# Nanobody substitutions against a large polyvalent protein-associated domain

The nanobody covered a mostly helical face of its target, a bacterial large polyvalent protein-associated domain-containing protein. The helices presented acidic side chains beside a hydrophobic patch, while neighbouring strands supplied aromatic and basic residues.

Target sequence: MLTFEKVLEVFGDYLQQDPLYEVITTSHGYTLMAWEPRRNDWYKARYMETPEILMDSLLDTYANFMEDQITDNERDLTEQETDEIKRQCDLLRAKCMSK

Starting nanobody: QVQLQESGGGLVQPGGSLRLSCAASGFTFPFMTMSWVRQAPGEGREWVSSITGVDGTIYYADSVKGRFTIARDNVKNTLYLLMDSLKSDDTAVYYCAKSDFYDGPGLDFDYWGQGTQVTVSS

This is the structural model for those sequences.
């Protein structure tokens, strides 16, 4: 059974590198926070109802982070780059599902 | 520039079927979570279904589970909603929507299409 702790362990290195997203604990559980650099403030805070939702959310943010790292916002990804990011996301998901 | 364009709505009898399409551009479609939301006349918006981009995990509202099928075509950058066993309660404008990340069932989306009308009448 997937746990929040397992997801946070698997995505831990990524989360330390991405300045736009942070996962925090509140009185209601885990919350994904999104940062807007132009405002120097958080613009979104979303309750993560299940570990599966958190994993899906972090796969999305990870893919966008990798796209930004590869393209420096100067071009579109190639098909090969898109496939490689998808492969890396598959590896992260598999780690979440392993013991 | 993100663009979402729905099509495929129309008039159908109860028990009938329709396939809705949403053509997407302006973002890396295979990575994005895409959703369908509907709004019946005089009512608030209701989340219908989502499909995540990376895993392709699919979620349905209880009201449509077993009758509707969400799908995506990452080659054509098109989102689909196949609606079977339609009821009068399904009459609504159906919107395609996108968010920066999947955050569960809900209505907090960054971009919305213009909507396509589905009318189920006897």
């Amino acid at each position: 059974m997937l746990t929040f702790e397992k997801v946070l362990e698997v995505f831990g290195d990524y989360l330390q590198q991405d300045p736009l997203y942070e996962v925090i604990t509140t009185s209601h559980g885990y919350t994904l926070m999104a940062w807007e650099p132009r405002r120097n403030d958080w613009y979104k805070a979303r309750y993560m109802e299940t570990p599966e939702i958190l994993m899906d959310s972090l796969l999305d943010t990870y893919a966008n982070f990798m796209e930004d790292q590869i393209t420096d916002n100067e071009r579109d990804l190639t098909e090969q780059e898109t496939d490689e990011i998808k492969r890396q996301c598959d590896l992260l998901r598999a780690k979440c599902m392993s013991k | 520039q993100v663009q979402l364009q729905e099509s495929g709505g129309g008039l159908v009898q109860p028990g009938g079927s329709l396939r809705l399409s949403c053509a997407a551009s302006g973002f890396t479609f295979p990575f994005m979570t895409m959703s369908w939301v509907r709004q019946a006349p005089g009512e608030g918006r209701e989340w219908v279904s989502s499909i995540t981009g990376v895993d392709g995990t699919i979620y349905y509202a209880d009201s449509v589970k077993g009758r509707f099928t969400i799908a995506r075509d990452n080659v054509k950058n098109t989102l689909y909603l196949l609606m079977d066993s339609l009821k009068s309660d399904d009459t609504a404008v159906y919107y395609c929507a996108k968010s920066d990340f999947y955050d569960g069932p809900g209505l907090d989306f960054d971009y919305w299409g213009q909507g396509t009308q589905v009318t189920v009448s006897s």

All structures and binding outcomes here were computational estimates, and none was measured. Residues are numbered sequentially along each chain, not by an antibody scheme. Every substitution was in the nanobody, and each mutant was compared with the parent sequence, meaning the best design up to that point.

## 1. Val54Phe + Asp55Arg + Tyr59Met + Asp103Arg

In CDR2, Val54 rested against target Leu59 and Cys89, Asp55 formed a salt bridge with target Arg93, and Tyr59 hydrogen-bonded to target Asp56. In CDR3, Asp103 paired with target Arg46.

Predicted affinity fell, and no reliable complex emerged. Placing arginines opposite target arginines may have caused repulsion, but no substitution was tested alone.

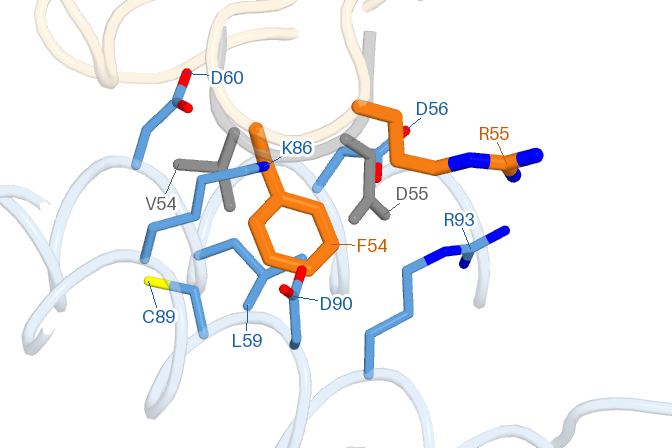
Val54Phe and Asp55Arg, with old side chains in gray, new ones in orange, and target residues including Leu59, Cys89 and Arg93 in blue. Only one of the repeated predictions is pictured each time, with dashes for its possible hydrogen bonds; the description keeps to bonds found in a majority of the models.

## 2. Phe31Tyr + Val54Thr + Ser99Thr + Asp103Leu

Phe31 in CDR1 sat among target Ala63, Leu77, Thr82 and Ile85. Val54 touched target Leu59 and Cys89, Asp103 paired with target Arg46, and Ser99 in CDR3 had no consistent partner.

This mutant was inferior by the score, and its placement was uncertain. Adding hydroxyls at largely nonpolar contacts was one possible cost.

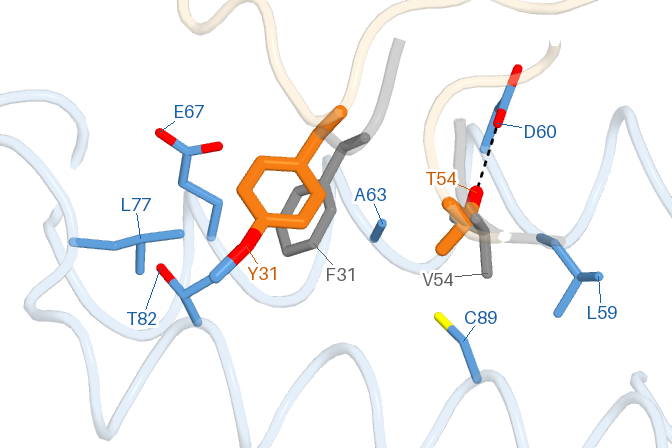
Phe31Tyr and Val54Thr near target Leu59, Ala63, Leu77, Thr82 and Cys89.

## 3. Val54Leu + Phe101Trp + Asp103Ser + Gly104Arg

Phe101 in CDR3 nestled among target Tyr21, Leu32, Lys44, Ser57 and Thr61. Val54 met target Leu59 and Cys89, Asp103 bridged to target Arg46, and Gly104 grazed target Ile53.

The combination was expected to hurt binding. With no dependable pose to inspect, crowding by the larger side chains at 54, 101 and 104 remained only a guess.

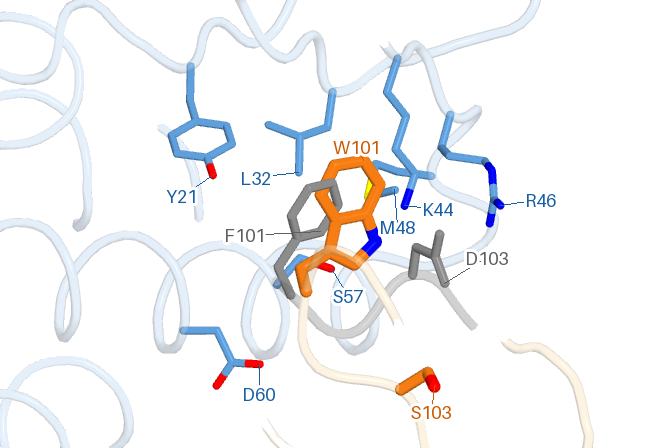
Phe101Trp and Asp103Ser with target Tyr21, Leu32, Lys44, Arg46 and Ser57.

## 4. Met32Tyr + Ser99Asp + Asp103Ser + Pro105Gly

Met32 in CDR1 only brushed target Asn64. In CDR3, Asp103 held its salt bridge to target Arg46, while Ser99 and Pro105 made no lasting contact.

Predicted affinity rose sharply, and this mutant became the parent sequence. Tyr32 lay against target Asn64 and hydrogen-bonded to it, and Asp99 formed a salt bridge with target Lys44. Ser103 stayed against target Arg46 with a backbone hydrogen bond, and Gly105 found no partner. Elsewhere, binder Gly53 and Asp100 gained hydrogen bonds to target Asp60 and Tyr21, respectively, while binder Thr52 and Tyr102 lost some contact. The new polar pairings probably contributed, though this mutant could not apportion the credit.

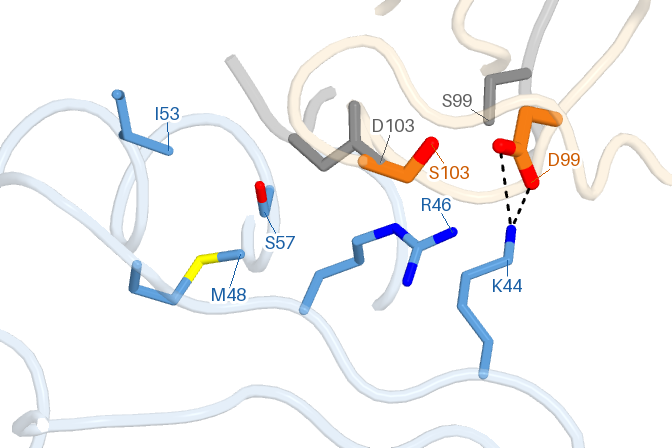
Asp103Ser and Ser99Asp beside target Lys44, Arg46 and Met48.

## 5. Gly53Asn + Asp99Tyr

Gly53 in CDR2 made a backbone hydrogen bond with target Asp60, and Asp99 paired with target Lys44.

The mutant was less likely to bind, by the model. Asn53 hydrogen-bonded to target Asp60 and the backbone of target Leu59, but binder Val54 lost its hold on both. Tyr99 hardly reached Lys44. The lost salt bridge and disturbed valine may have outweighed the new bonds.

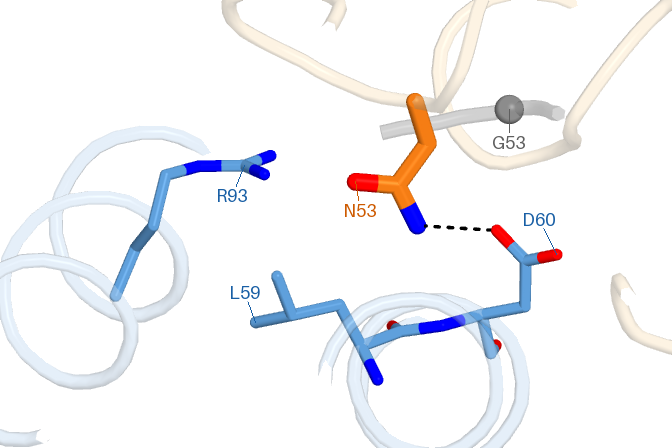
Gly53Asn with target Leu59, Asp60 and Arg93.

## 6. Ile58Pro

Ile58 in CDR2 had no persistent contact with the target.

The substitution was predicted to boost binding and was carried into the parent sequence. Pro58 had no steady partner either, so contacts did not explain the gain. Proline restricts the backbone and may have steadied the loop.

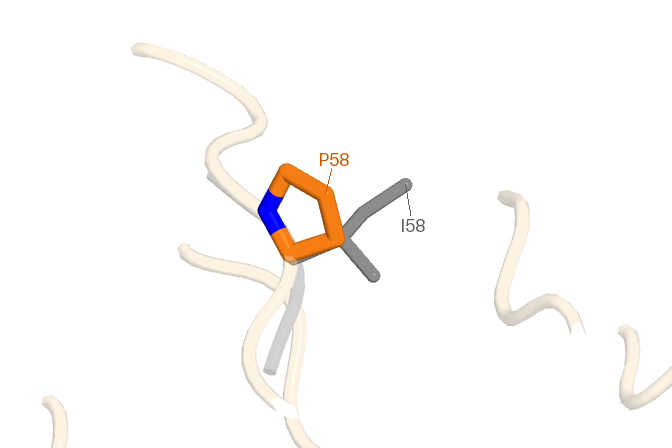
Ile58Pro, with no target residue close enough to be drawn.

## 7. Tyr32Met + Val54Ser + Ser103Tyr + Asp108Glu

Tyr32 bonded to target Asn64, and Val54 touched target Leu59, Asp60 and Cys89. In CDR3, Ser103 and Asp108 both engaged target Arg46, with Asp108 also leaning on target Lys44.

Predicted affinity fell steeply. Met32 scarcely met Asn64, and Ser54 retained only Leu59. Tyr103 lay on Arg46 without the backbone bond, while Glu108 preserved the salt bridge to it. Thinner CDR1 and CDR2 contacts were a plausible cause.

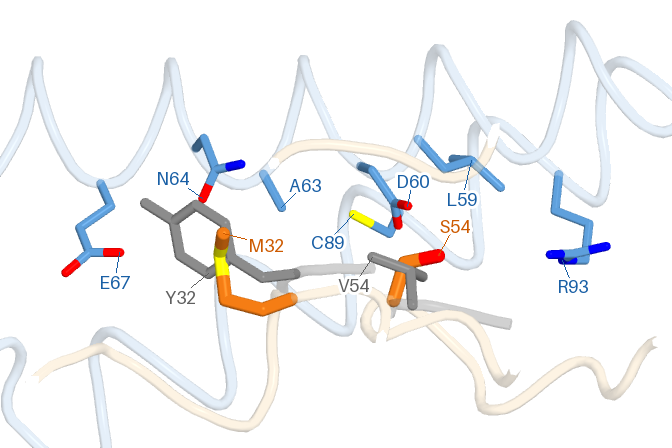
Val54Ser and Tyr32Met near target Leu59, Asp60, Asn64 and Cys89.

## 8. Tyr32Met

This mutant changed only Tyr32, which both rested on and hydrogen-bonded to target Asn64.

It was far inferior by the score. Met32 still touched Asn64 but made no hydrogen bond, and binder Asp108 slipped off target Lys44. Nonpolar contact alone seemed insufficient here, suggesting that tyrosine had supplied part of the gain in mutant 4.

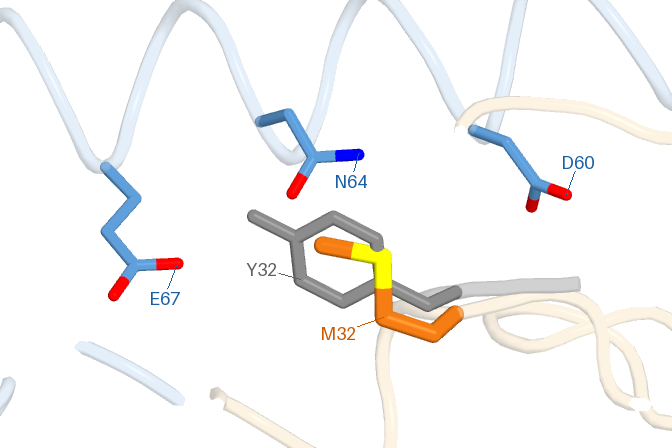
Tyr32Met with target Asp60, Asn64 and Glu67.

## 9. Val54Ala + Asp55Ala + Thr57Gly + Tyr102Ile

In CDR2, Val54 covered target Leu59 and Cys89, Asp55 paired with target Arg93, and Thr57 hydrogen-bonded to target Asp56. Tyr102 in CDR3 lay against target Ile53.

Together these were predicted to diminish binding. Ala54 and Gly57 made only backbone hydrogen bonds, and Ala55 and Ile102 made glancing contacts. Binder Asp99 and Asp100 gained salt bridges, but these apparently did not offset the reduced packing.

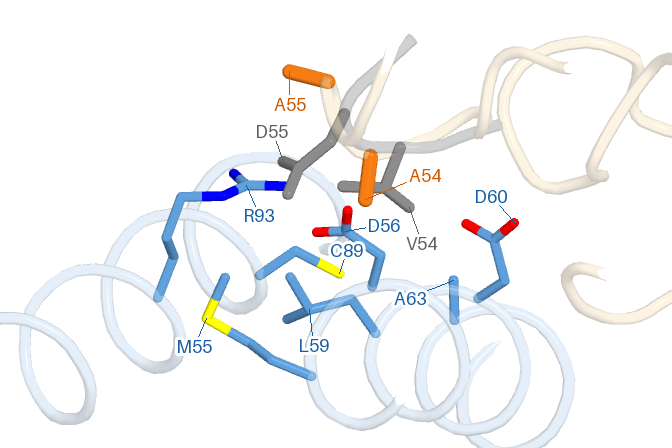
Val54Ala and Asp55Ala near target Asp56, Leu59, Asp60, Cys89 and Arg93.

## 10. Thr33Asn

Thr33 in CDR1 held target Asp60 through both side-chain and backbone hydrogen bonds.

The substitution was expected to hurt binding badly. Asn33 lost these bonds and merely skimmed Asp60. Although asparagine is also polar, its longer side chain probably could not reproduce the geometry of the threonine hydroxyl.

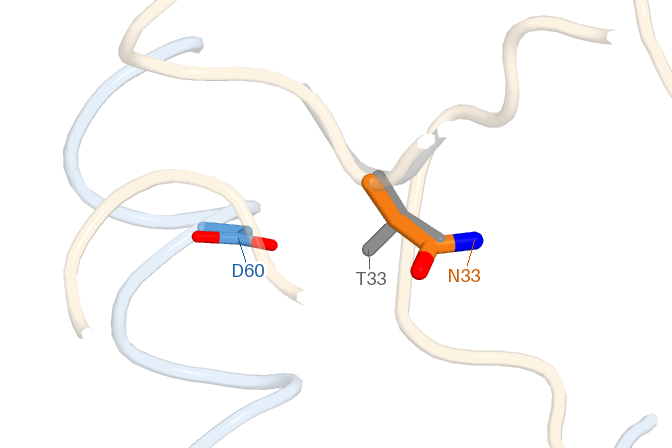
Thr33Asn beside target Asp60.

## 11. Asp99Gln + Asp100Met

These CDR3 aspartates faced the target's strands, Asp99 pairing with target Lys44 and Asp100 hydrogen-bonding to target Tyr21 and Tyr43.

By the model, the mutant was much less likely to bind. Gln99 had no stable partner, and Met100 only grazed target Asp60. Carboxylates likely suited this region because they could both attract lysine and accept hydrogen bonds from tyrosine, although the two substitutions were not separated.

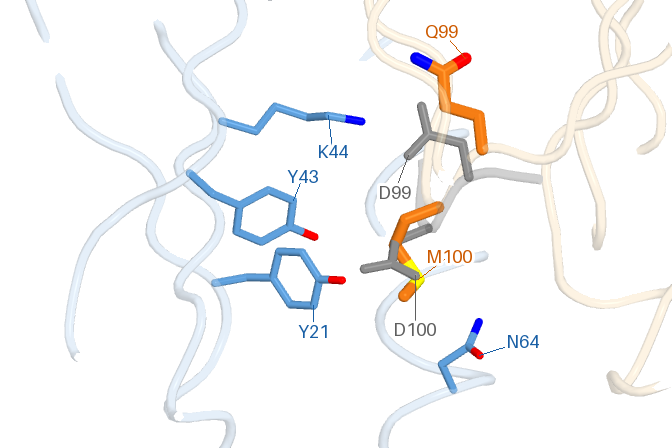
Asp100Met and Asp99Gln with target Tyr21, Tyr43, Lys44 and Asn64.

## 12. Phe31Ser

In the parent sequence, the Phe31 ring lay against target Ala63, Thr82, Ile85 and Lys86.

Predicted affinity dropped a long way. Ser31 left that patch and only brushed target Asn64 and Glu67, while binder Tyr32 and Thr57 lost hydrogen bonds. The ring probably both buried nonpolar surface and positioned its neighbour Tyr32.

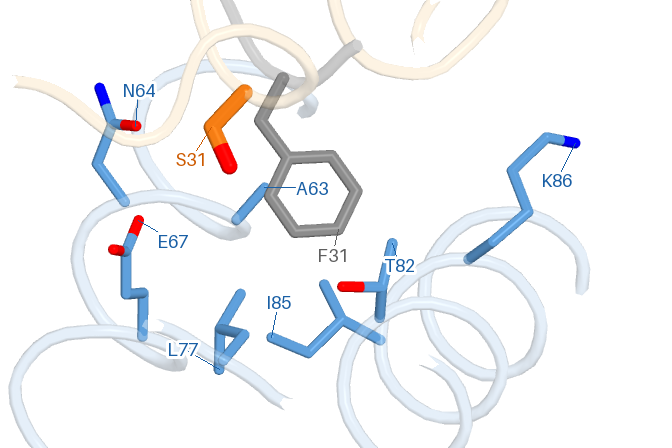
Phe31Ser with target Ala63, Asn64, Glu67, Thr82, Ile85 and Lys86.

## 13. Gly53Arg

Gly53 brought CDR2 close enough to target Asp60 for a backbone hydrogen bond.

Arginine was predicted to diminish binding greatly, and the nanobody could not be placed with confidence. Despite the nearby negative charge, there may have been too little room for a long side chain, consistent with the disturbance around Asn53 in mutant 5.

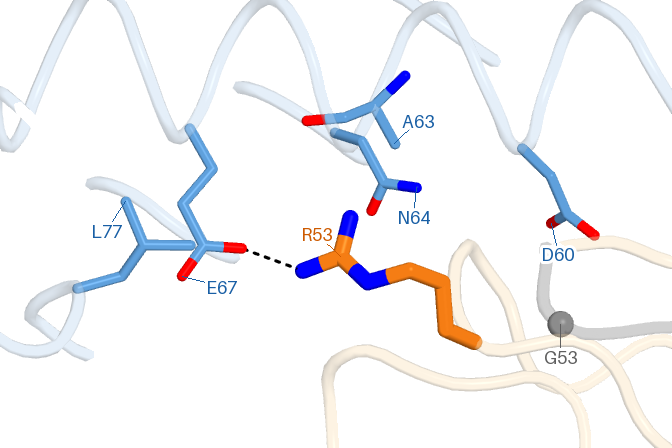
Gly53Arg near target Asp60, Ala63, Asn64 and Glu67.

## 14. Thr28Pro + Tyr102Ser

Thr28 in CDR1 hydrogen-bonded to target Glu67, and Tyr102 rested on target Ile53.

The mutant was markedly inferior by the score and gave no trustworthy pose. Proline removed a hydrogen-bond donor and serine removed an aromatic surface, so either or both could have been responsible.

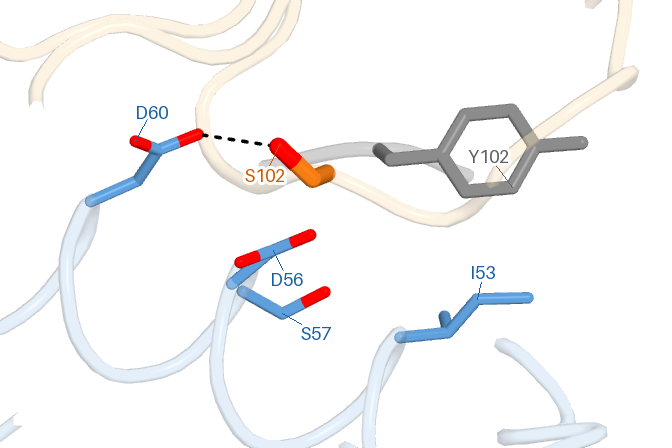
Tyr102Ser with target Ile53, Asp56, Ser57 and Asp60.

## 15. Tyr59Ala + Ser103Glu

Tyr59 touched target Ile53 and hydrogen-bonded to target Asp56. Ser103 lay against target Arg46, with a backbone hydrogen bond to it.

The pair was expected to hurt binding severely. Glu103 formed salt bridges with target Lys44 and Arg46, but Ala59 had no steady contact and binder Asp108 no longer leaned on Lys44. The added charge pairs seemingly could not replace the tyrosine, though glutamate may have carried its own cost.

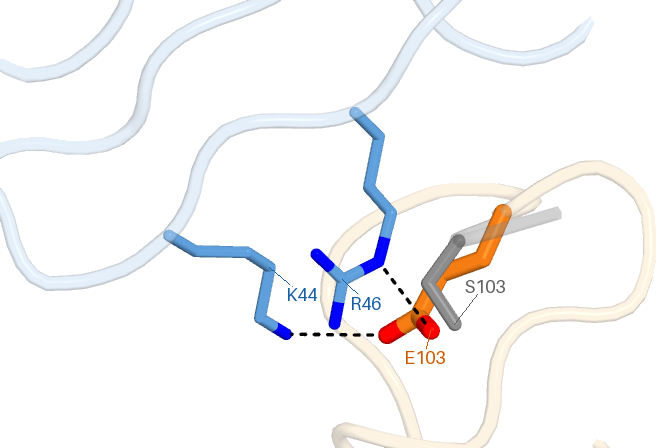
Ser103Glu beside target Lys44 and Arg46.

## 16. Phe31Tyr + Asp108Tyr

Phe31 occupied the patch around target Ala63 and Ile85, while Asp108 touched target Lys44 and paired with target Arg46.

Predicted affinity fell heavily, leaving the binding pose unresolved. A hydroxyl in the nonpolar patch or the loss of the salt bridge could explain this. As in mutant 2, Phe31Tyr was not tested alone.

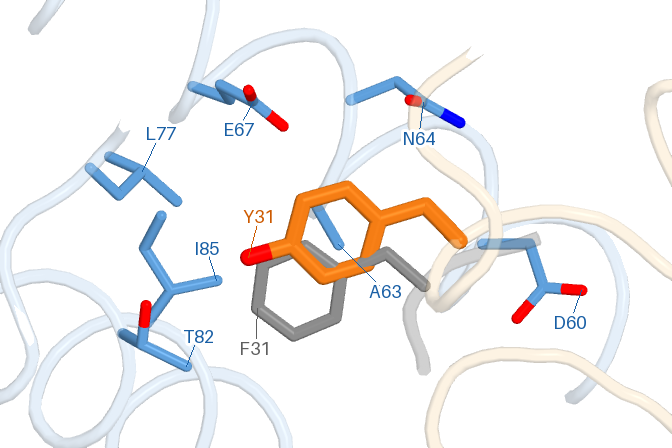
Phe31Tyr near target Ala63, Leu77, Thr82 and Ile85.

## 17. Thr52His

Thr52 in CDR2 sat against target Asp56.

With histidine there, the nanobody was far less likely to bind, by the model. No convincing complex was available to show why, but the ring may have been too bulky so close to the target helix.

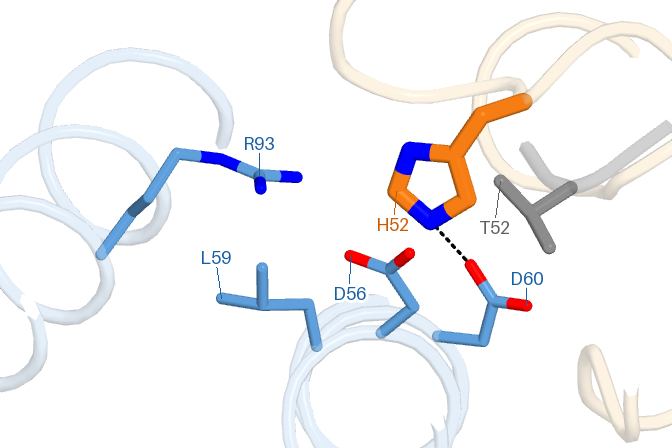
Thr52His with target Asp56, Leu59, Asp60 and Arg93.

## 18. Asp55Gly + Ser103Gly

Asp55 formed a salt bridge with target Arg93 but also lay near the like-charged target Asp56. Ser103 rested against target Arg46.

This mutant was superior by the score, and both substitutions were kept. The glycines made only light contact, but target Arg46 gained a salt bridge with binder Asp99 and a backbone hydrogen bond with binder Phe101. Relief of repulsion at 55, freedom for CDR3 to settle, or both may have helped.

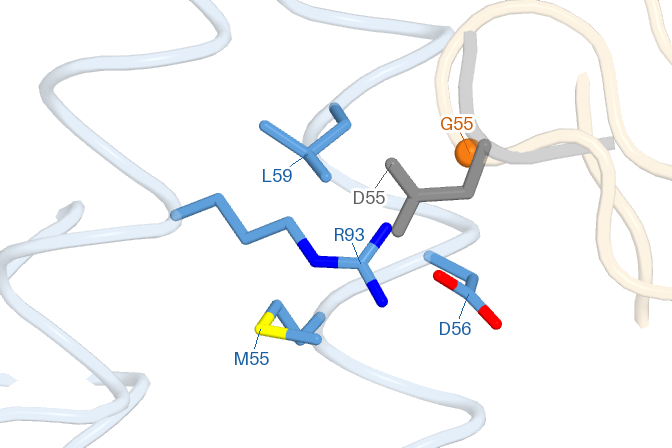
Asp55Gly near target Met55, Asp56, Leu59 and Arg93.

## The resulting design and what the target wanted

Mutant 18 was the best design overall, with predicted binding far above that of the starting nanobody and a confidently modelled interface. It carried Met32Tyr + Asp55Gly + Ile58Pro + Ser99Asp + Asp103Gly + Pro105Gly.

Final nanobody: QVQLQESGGGLVQPGGSLRLSCAASGFTFPFYTMSWVRQAPGEGREWVSSITGVGGTPYYADSVKGRFTIARDNVKNTLYLLMDSLKSDDTAVYYCAKDDFYGGGGLDFDYWGQGTQVTVSS

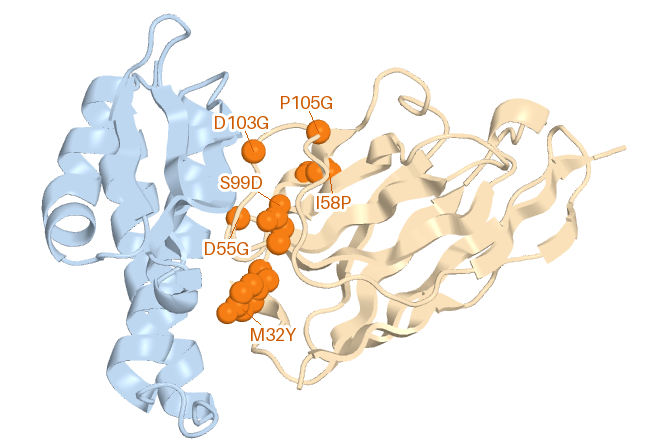
The whole final complex, with the target in pale blue, the nanobody in pale orange, and side chains that differ from the start as orange spheres.

In CDR1, the predictions favored a nonpolar ring at 31 on the patch around target Ala63 and Ile85, a hydrogen-bonding tyrosine at 32 for target Asn64, and threonine at 33 for target Asp60. Single substitutions supported each preference. Binder Thr28 added a hydrogen bond to target Glu67.

In CDR2, they favored compact residues against the target helix: threonine at 52, glycine at 53 and valine at 54, the last covering target Leu59 and Cys89. Binder Thr57 and Tyr59 offered hydroxyls to target Asp56, and proline at 58 was expected to help without steady contact.

In CDR3, they favored aspartates at 99 and 108 for target Lys44 and Arg46, and at 100 for target Tyr21 and Tyr43. Binder Phe101 and Tyr102 supplied aromatic packing. These assignments, like the glycines at 55, 103 and 105, rested on combined substitutions and modelled contacts and were less certain.

The predictions argued against bulky residues at 52 or 53, shrinking the contacting aromatics, and neutralizing 99 and 100 together. They also cautioned against pursuing salt bridges at the expense of packing and well-placed hydrogen bonds, since the best design had no charge at either 55 or 103.